# Editing a nanobody against a Belliella kenyensis transcriptional regulator

The starting design was a 126-residue nanobody (VHH), modelled with its CDR2 and CDR3 loops against a winged helix-turn-helix transcriptional regulator from Belliella kenyensis. All structures and effects described here come from computational prediction and may not reflect real binding.

Target, possibly one domain of the protein: MKSNHGHFKIQSNWISYNDTQKKILQHLFYHNQATISELVEVTGINDKTVRLYLNQFIDNEKVIDRLSDKQRDKNAKYAFKKL

Starting design: QVQLQESGGGLVMTGGSLRLSCAVSGRTSSIAAVAWFRQAPGKEREFVSGMFWNVVFAYSADSVKDRFTISRDKTKNTVYLQMNSLKPEDTAVYYCAAKRKGRFPFDFSLSAMDYWGQGTQVTVSS

Backbone model:
């Protein structure tokens, strides 16, 4: 993103997301939040890949929050960042 | 039972900027997303930019994503379209549209929108 124009953009590229990324975002929108286990079940994809995509949504896209104070909380919930 | 009112259109020179506003009223608790569309003379109405009502997610058409920014004032039921580096091909009537909860929120096609405003004219001159 180019910030030289005096504002920040939140960019989401829904069209270029793969099916797993889309399933994660759809689930989080309809169910408000989910754990890794729930997302693994919904997508059928291993937890390592689900975590990779979630970290991309959190760090790169900045559209998802991790709802936990702990680094190793297996029950941590993930949700869309609220406005 | 949701009403949309656009404002902020007008005449602007090439390279200029304009901010459109969309005031959303009525049962706003039922809204999942708001989007801007535009229709140039002789062309079909096309998606410009859209955002979710309550969460951080926004999506813009490739032709405008570096120049236009959609945003919402959380203290008002107003959605904005900031248009920078305007070109004559941006000349169009701009429409605000909204979709209800229960609809697929990631779909910003014309048929996915439940409510429409009346439009505001933007004219970009040389």
């Amino acid at each position: 993103m180019k910030s030289n124009h005096g504002h920040f953009k939140i960019q989401s590229n829904w069209i270029s997301y793969n099916d797993t990324q889309k399933k994660i975002l759809q689930h989080l929108f309809y169910h408000n939040q989910a754990t890794i286990s729930e997302l693994v079940e919904v997508t059928g994809i291993n937890d390592k890949t689900v975590r990779l995509y979630l970290n991309q949504f959190i760090d790169n896209e900045k559209v998802i929050d991790r709802l936990s104070d702990k680094q190793r909380d297996k029950n941590a919930k993930y949700a869309f960042k609220k406005l | 039972q949701v009403q949309l009112q656009e404002s902020g259109g007008g005449l602007v020179m090439t390279g200029g900027s304009l901010r459109l506003s969309c005031a959303v009223s009525g049962r706003t608790s039922s809204i999942a997303a708001v989007a801007w569309f535009r229709q140039a003379p002789g062309k079909e109405r096309e998606f410009v930019s859209g955002m979710f009502w309550n969460v951080v997610f926004a999506y813009s058409a490739d032709s405008v994503k570096d120049r236009f920014t959609i945003s919402r004032d959380k203290t008002k039921n107003t959605v904005y379209l900031q248009m920078n580096s305007l070109k004559p091909e941006d000349t169009a009537v701009y429409y605000c549209a909204a979709k209800r909860k229960g609809r697929f929120p990631f779909d910003f096609s014309l048929s996915a929108m439940d409510y429409w405003g009346q439009g505001t004219q933007v004219t970009v001159s040389s």

Numbering runs sequentially along each chain, without an antibody scheme. In CDR2, Asn54, Val56 and Ala58 formed backbone-to-backbone hydrogen bonds with target Leu83, Lys81 and Ser12, respectively. Binder Phe52, Val55 and Phe57 lay against an aromatic patch comprising target Trp14, Phe29 and Phe80. From CDR3, Phe106 reached the same patch, while Phe104 and Pro105 rested on the target helix bearing Gln26 and Tyr30.

Each variant was built on and compared with the parent, meaning the best design up to that point.

## Ala58Ser

Predicted affinity was essentially unaltered by Ala58Ser, and the parent stayed. The binder shifted, losing the backbone bond to target Ser12 and the contact between its Val56 and target Ile10. Neither loss appeared costly.

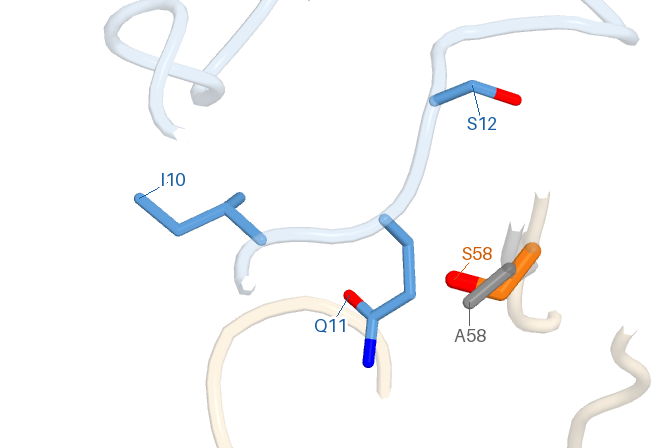
Ala58Ser, with the old side chain gray, the new one orange, and target Ile10, Gln11 and Ser12 blue. Each close-up shows one of several predicted models, with close polar atoms joined by dashes; the text follows the consensus of the predictions, so the two can differ.

## Phe52Asp + Phe106His

Phe52Asp + Phe106His amounted to a large predicted setback. Both phenylalanines had touched target Phe29, and the variant could not be placed reliably. Charged or polar groups probably suit this hydrophobic surface poorly, though the two edits' effects could not be separated.

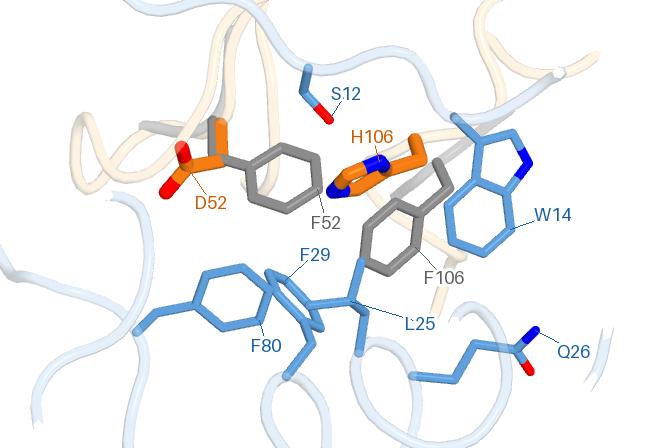
Phe52Asp + Phe106His laid onto the parent's pose, near target Trp14, Leu25, Phe29 and Phe80.

## Phe52Tyr

Computed against the parent, Phe52Tyr was strongly negative for binding. Phe52 had rested on target Phe29, and adding just a hydroxyl left no dependable pose. That polar group may have been buried without a hydrogen-bond partner.

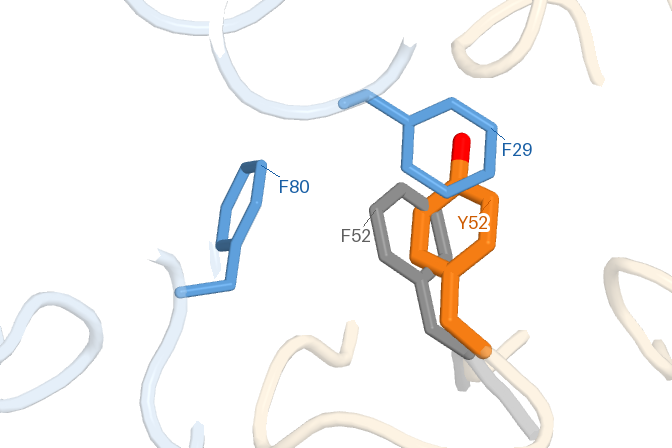
Phe52Tyr beside target Phe29 and Phe80.

## Val56Leu + Arg103Gln

Val56Leu + Arg103Gln was likely a setback. Leu56 kept the backbone bond to target Lys81 but traded target Val63 for Phe8, while binder position 103 only grazed target Tyr30 either way. Elsewhere, binder Val55 gained target Phe29 and binder Phe106 lost target Phe80. Disturbed packing could explain the result, but neither edit was tested alone.

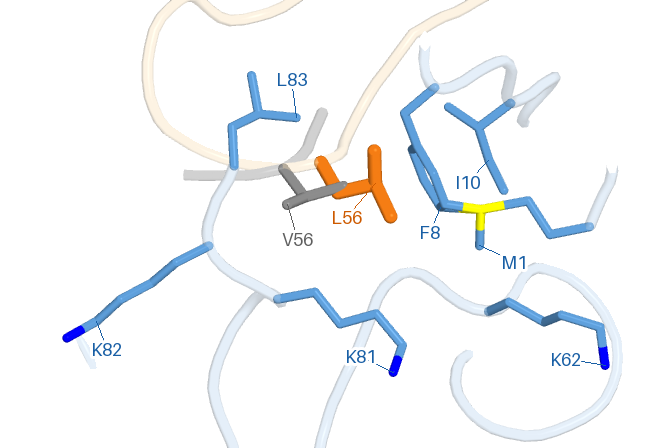
Val56Leu among target Phe8, Ile10, Lys81 and Leu83.

## Phe52Trp

Phe52Trp yielded a binder predicted to be looser than the parent. With an indole replacing the ring that had met target Phe29, the pose became uncertain. Crowding is plausible, although the smaller tyrosine had fared worse, so size was probably not the only factor.

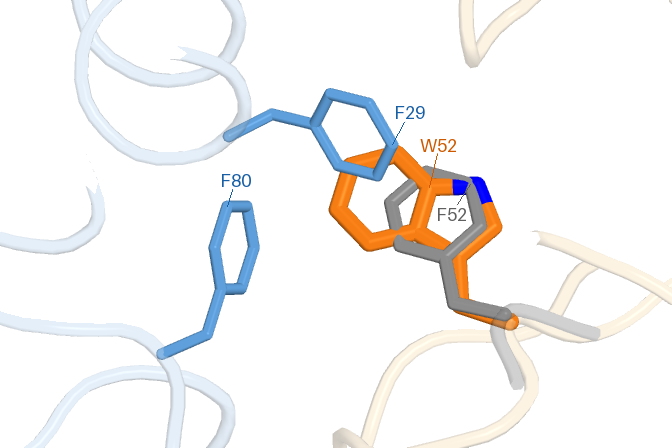
Phe52Trp with target Phe29 and Phe80.

## Ala58Val

With Ala58Val included, the binder was expected to underperform the parent. Val58 retained the backbone pairing with target Ser12 and added another hydrogen bond to it, but binder Phe106 lost target Phe80. A branched side chain here may have nudged the binder out of its best fit.

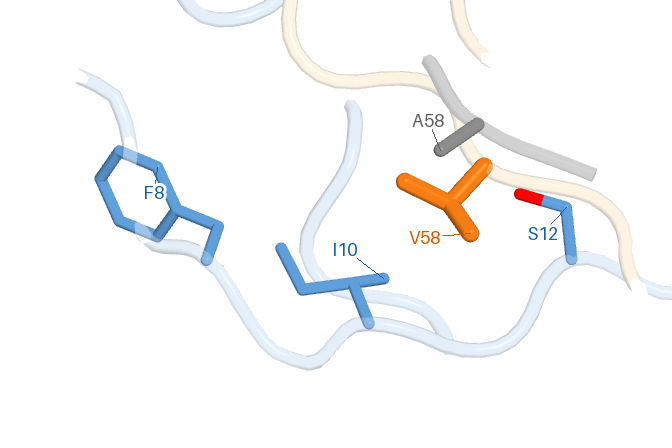
Ala58Val near target Phe8, Ile10 and Ser12.

## Phe106Tyr

Predicted affinity was severely compromised by Phe106Tyr. Phe106 had nestled among target Trp14, Leu25, Gln26, Phe29 and Phe80, whereas the variant had no convincing placement. This largely nonpolar pocket probably could not accommodate the hydroxyl.

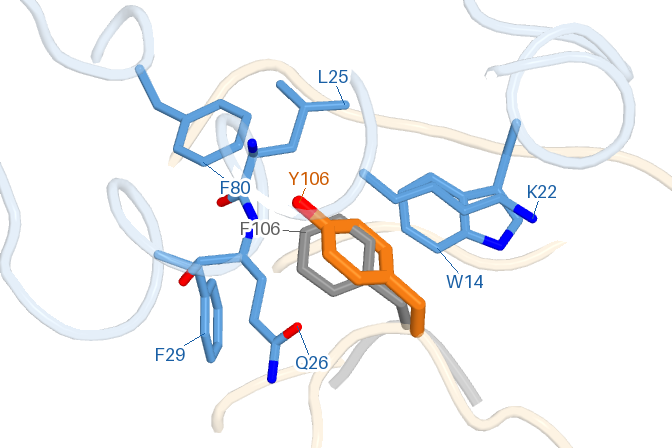
Phe106Tyr amid target Trp14, Leu25, Gln26, Phe29 and Phe80.

## Asn54Ser + Val55Leu

The prediction for Asn54Ser + Val55Leu was a major setback. Asn54 had bonded to the backbone of target Leu83, and Val55 had leaned on target Phe80. No reliable pose remained. Leucine may have been too long for the space, but the serine could also have contributed.

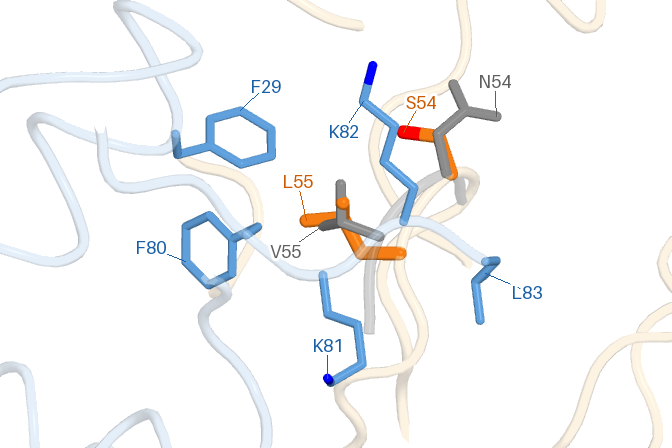
Asn54Ser + Val55Leu overlaid on the parent's pose, with target Phe29, Phe80 and Leu83.

## Phe57Leu + Phe104Tyr

Relative to the parent, Phe57Leu + Phe104Tyr was computed to be negative for binding. Phe57 had covered target Ser12, Trp14 and Phe80, and binder Phe104 had met target Gln26 and Tyr30. The variant's placement was uncertain. Lost aromatic packing at position 57 is one possible cause, though neither edit was isolated.

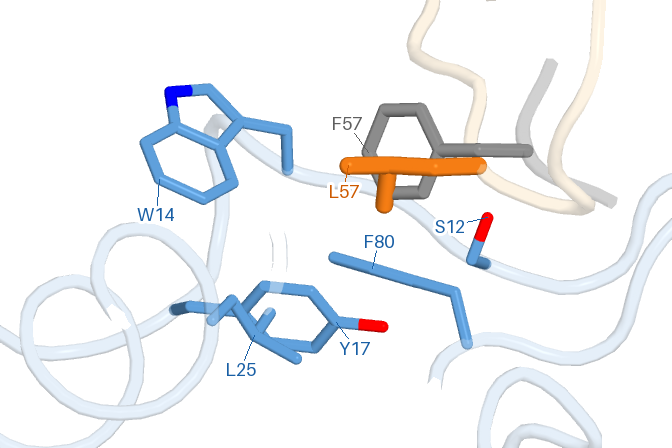
Phe57Leu facing target Ser12, Trp14 and Phe80.

## Ala32Gln

Ala32Gln was likely a wash and was not kept. In CDR1, Ala32 had made no consistent contact, while glutamine reached target Phe29. Binder Asp73 and Tyr80 also picked up target His7, but binder Phe106 lost target Phe80, perhaps cancelling the gains.

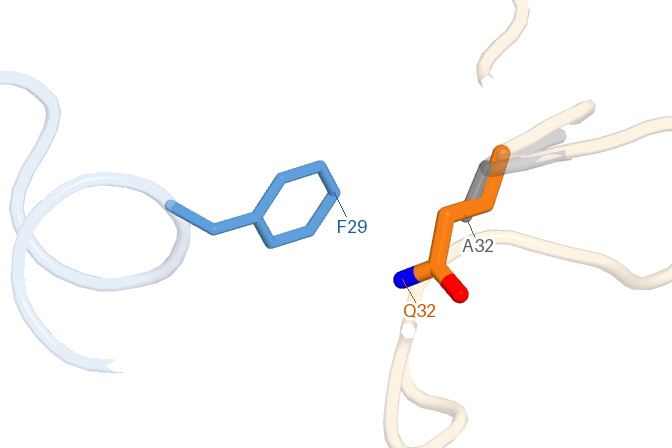
Ala32Gln next to target Phe29.

## Asn54Phe

Asn54Phe gave a binder modelled as equivalent to the parent, which was retained. The bond to target Leu83 survived, presumably because it needs only backbone atoms. New contacts with target His7 and Phe8 appeared elsewhere, while binder Phe106 again parted from target Phe80.

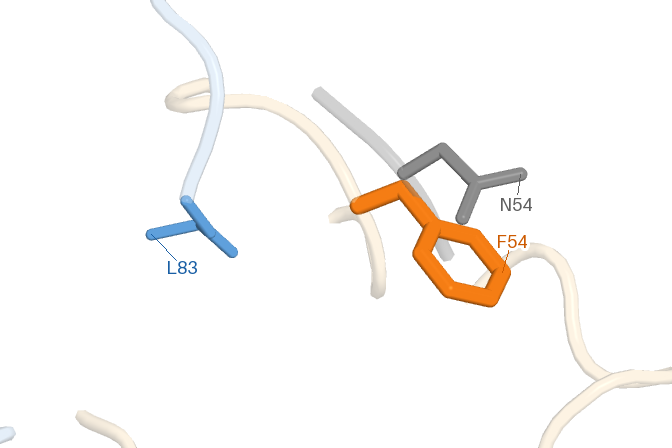
Asn54Phe beside target Leu83.

## Val55Ala

Carrying Val55Ala, the binder was expected to fall far short of the parent. Val55 had sat against target Phe80, and removing two methyl groups left no trustworthy pose. Alanine was probably too small to fill that space.

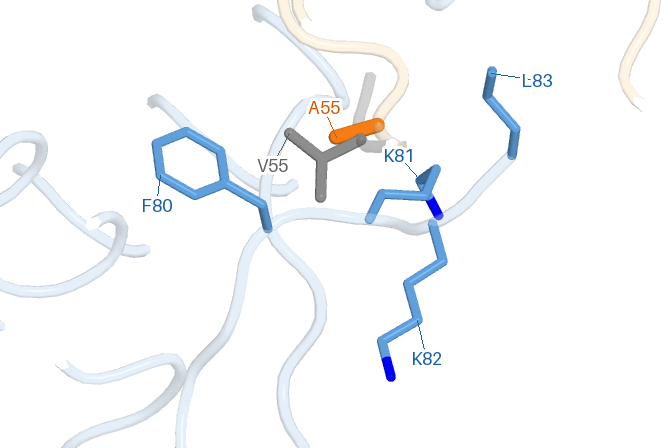
Val55Ala with target Phe80, Lys81, Lys82 and Leu83.

## Val55Asn

Val55Asn badly compromised modelled affinity. Asparagine is close to valine in size, yet the binder again could not be placed with confidence. The contact with target Phe80 therefore seemed to require nonpolar character as well as a suitable shape.

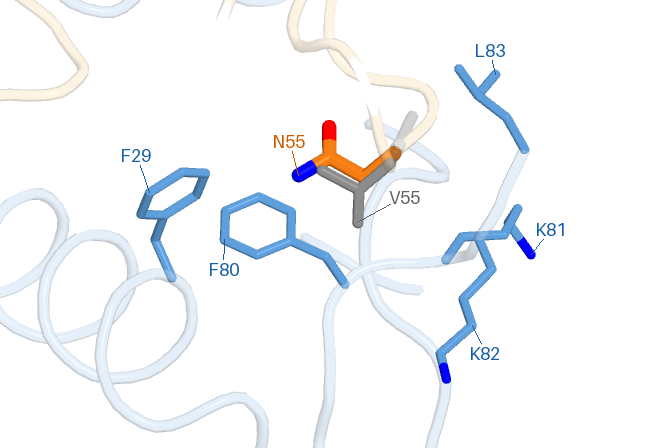
Val55Asn superimposed on the parent's pose, near target Phe29, Phe80 and Lys81.

## Phe52Leu

Phe52Leu was a predicted improvement and became the parent. Leucine preserved the contact with target Phe29. Meanwhile, target Tyr30 gained a hydrogen bond with binder Arg103, involving backbone, and lost its contact with binder Phe104. A smaller side chain that stays hydrophobic may fit here more comfortably than the aromatic rings did.

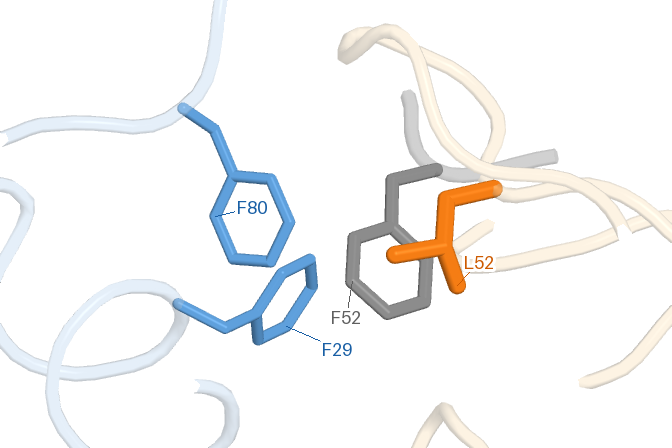
Phe52Leu against target Phe29 and Phe80.

## Tyr59His

The computed outcome for Tyr59His was flat, so tyrosine stayed. Tyr59 had lain against target Trp14 and Ile15, whereas histidine met target Asn13. Binder Phe57 gained target Tyr17, but hydrogen bonds to target Ser12 and Tyr30 disappeared, as did binder Pro105's contact with the latter. The contacts do not explain why this cost so little.

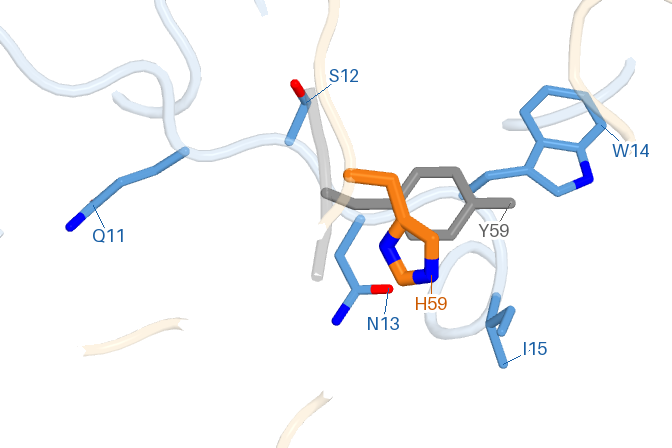
Tyr59His alongside target Asn13, Trp14 and Ile15.

## Ala32Asn

Ala32Asn was likely an improvement and was carried forward with Phe52Leu. Alanine had lacked a stable contact, and asparagine only brushed target Phe29. Binder Phe57 gained target Tyr17 and Val63, while binder Lys74 and Arg103 lost hydrogen bonds to the target. The benefit may have been indirect, through better seating of CDR2.

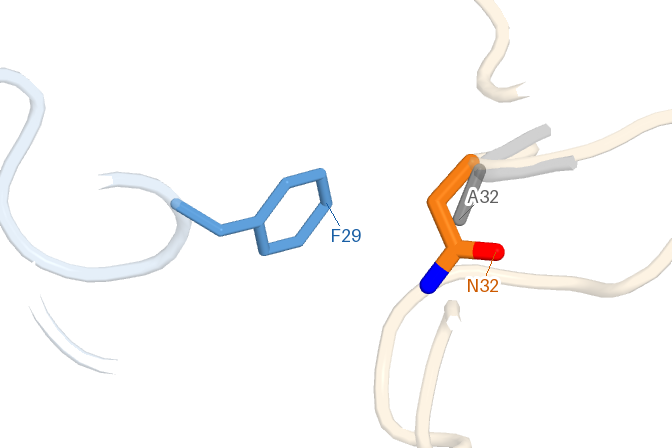
Ala32Asn near target Phe29.

## Val56Ile

Applied to this parent, Val56Ile yielded equivalent predicted binding and was not adopted. Isoleucine kept valine's contacts with target Lys81 and Leu83, including the backbone bond, and added target Ile10 and Lys82. Binder Ser60 and Arg72 also gained contacts, but binder Pro105 lost target Tyr30. More contacts brought no evident advantage.

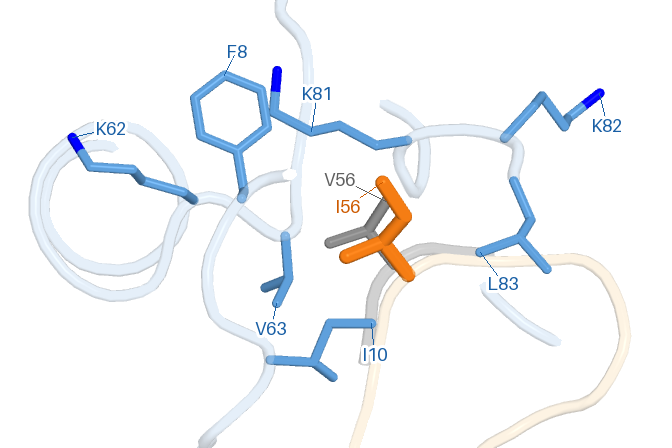
Val56Ile among target Ile10, Lys81, Lys82 and Leu83.

## Ala58Ser + Phe104Glu

With Ala58Ser + Phe104Glu included, the binder was expected to outbind the parent, and both edits were kept. Ser58 maintained the backbone bond to target Ser12. Binder Phe104 had pressed against target Trp14 and Gln26, whereas glutamate only skimmed target Gln26 and Tyr30.

The binder shifted, so that its framework residues Ser60 and Phe68 hydrogen-bonded to target Gln11 and its Phe57 released target Tyr17 and Val63. The new bonds may explain the gain. Ala58Ser alone had been neutral, but on a different parent, so neither edit can take sole credit.

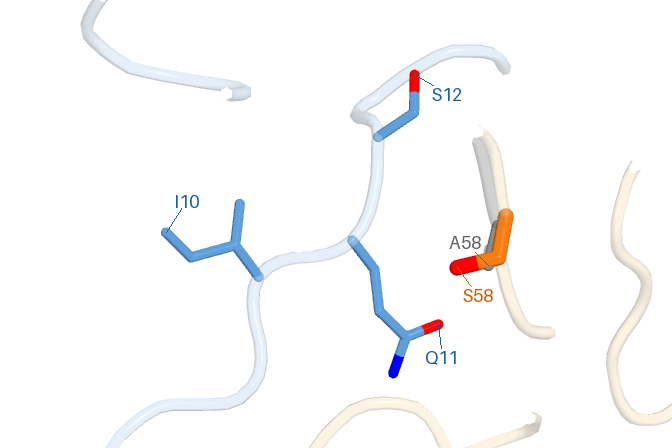
Ala58Ser beside target Ile10, Gln11 and Ser12.

## Glu104Tyr

Glu104Tyr left predicted affinity about the same, and glutamate stayed. Tyrosine both lay against target Gln26 and hydrogen-bonded to it, where glutamate had hardly made contact. Close contact from this position apparently mattered little.

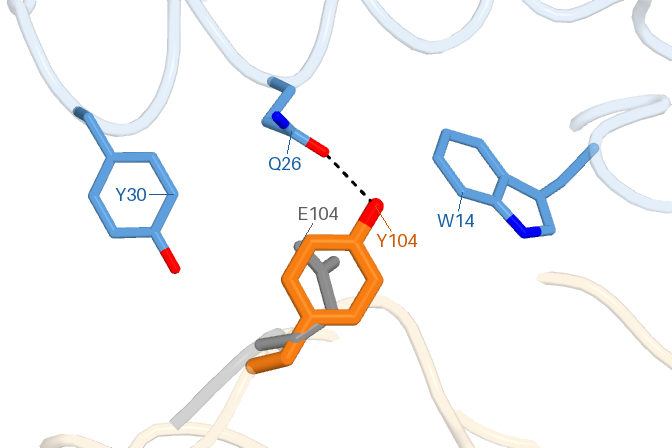
Glu104Tyr with target Trp14, Gln26 and Tyr30.

## Phe52Leu + Ala32Asn + Ala58Ser + Phe104Glu

The best design combined these four edits. It was predicted to bind far better than the starting design, with a confidently modelled interface.

Final design: QVQLQESGGGLVMTGGSLRLSCAVSGRTSSINAVAWFRQAPGKEREFVSGMLWNVVFSYSADSVKDRFTISRDKTKNTVYLQMNSLKPEDTAVYYCAAKRKGREPFDFSLSAMDYWGQGTQVTVSS

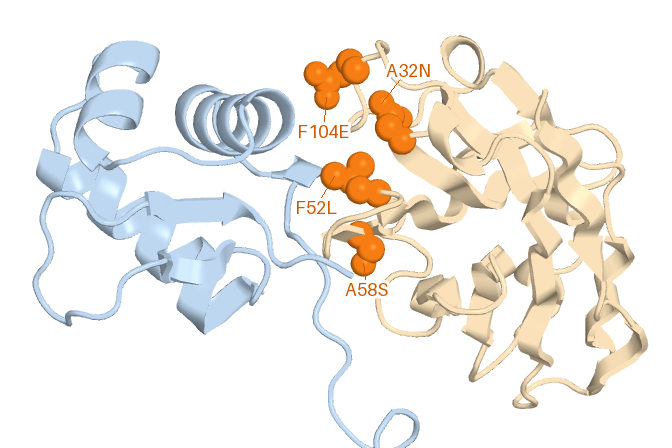
The final complex, with the target pale blue, the binder pale orange and the side chains that differ from the start as orange spheres.

## What this target wants from a binder

The predictions favored closely fitted, nonpolar side chains over target Trp14, Phe29 and Phe80. On the binder, that meant leucine at 52, valine at 55 and phenylalanine at 106, supported by Pro105 and by Phe57, which was edited only in a pair.

Around this core, the models favored backbone hydrogen bonds from binder positions 54, 56 and 58 to target Leu83, Lys81 and Ser12, plus framework bonds to target Gln11. Valine or isoleucine suited binder position 56, alanine or serine suited 58, and asparagine helped at 32. Positions 54, 59 and 104 tolerated quite different side chains.

The predictions argued against tyrosine at binder positions 52 and 106, tryptophan at 52, a smaller or polar residue at 55, and valine at 58. Overall, they rewarded a good fit on the aromatic patch more consistently than extra contacts at its edge.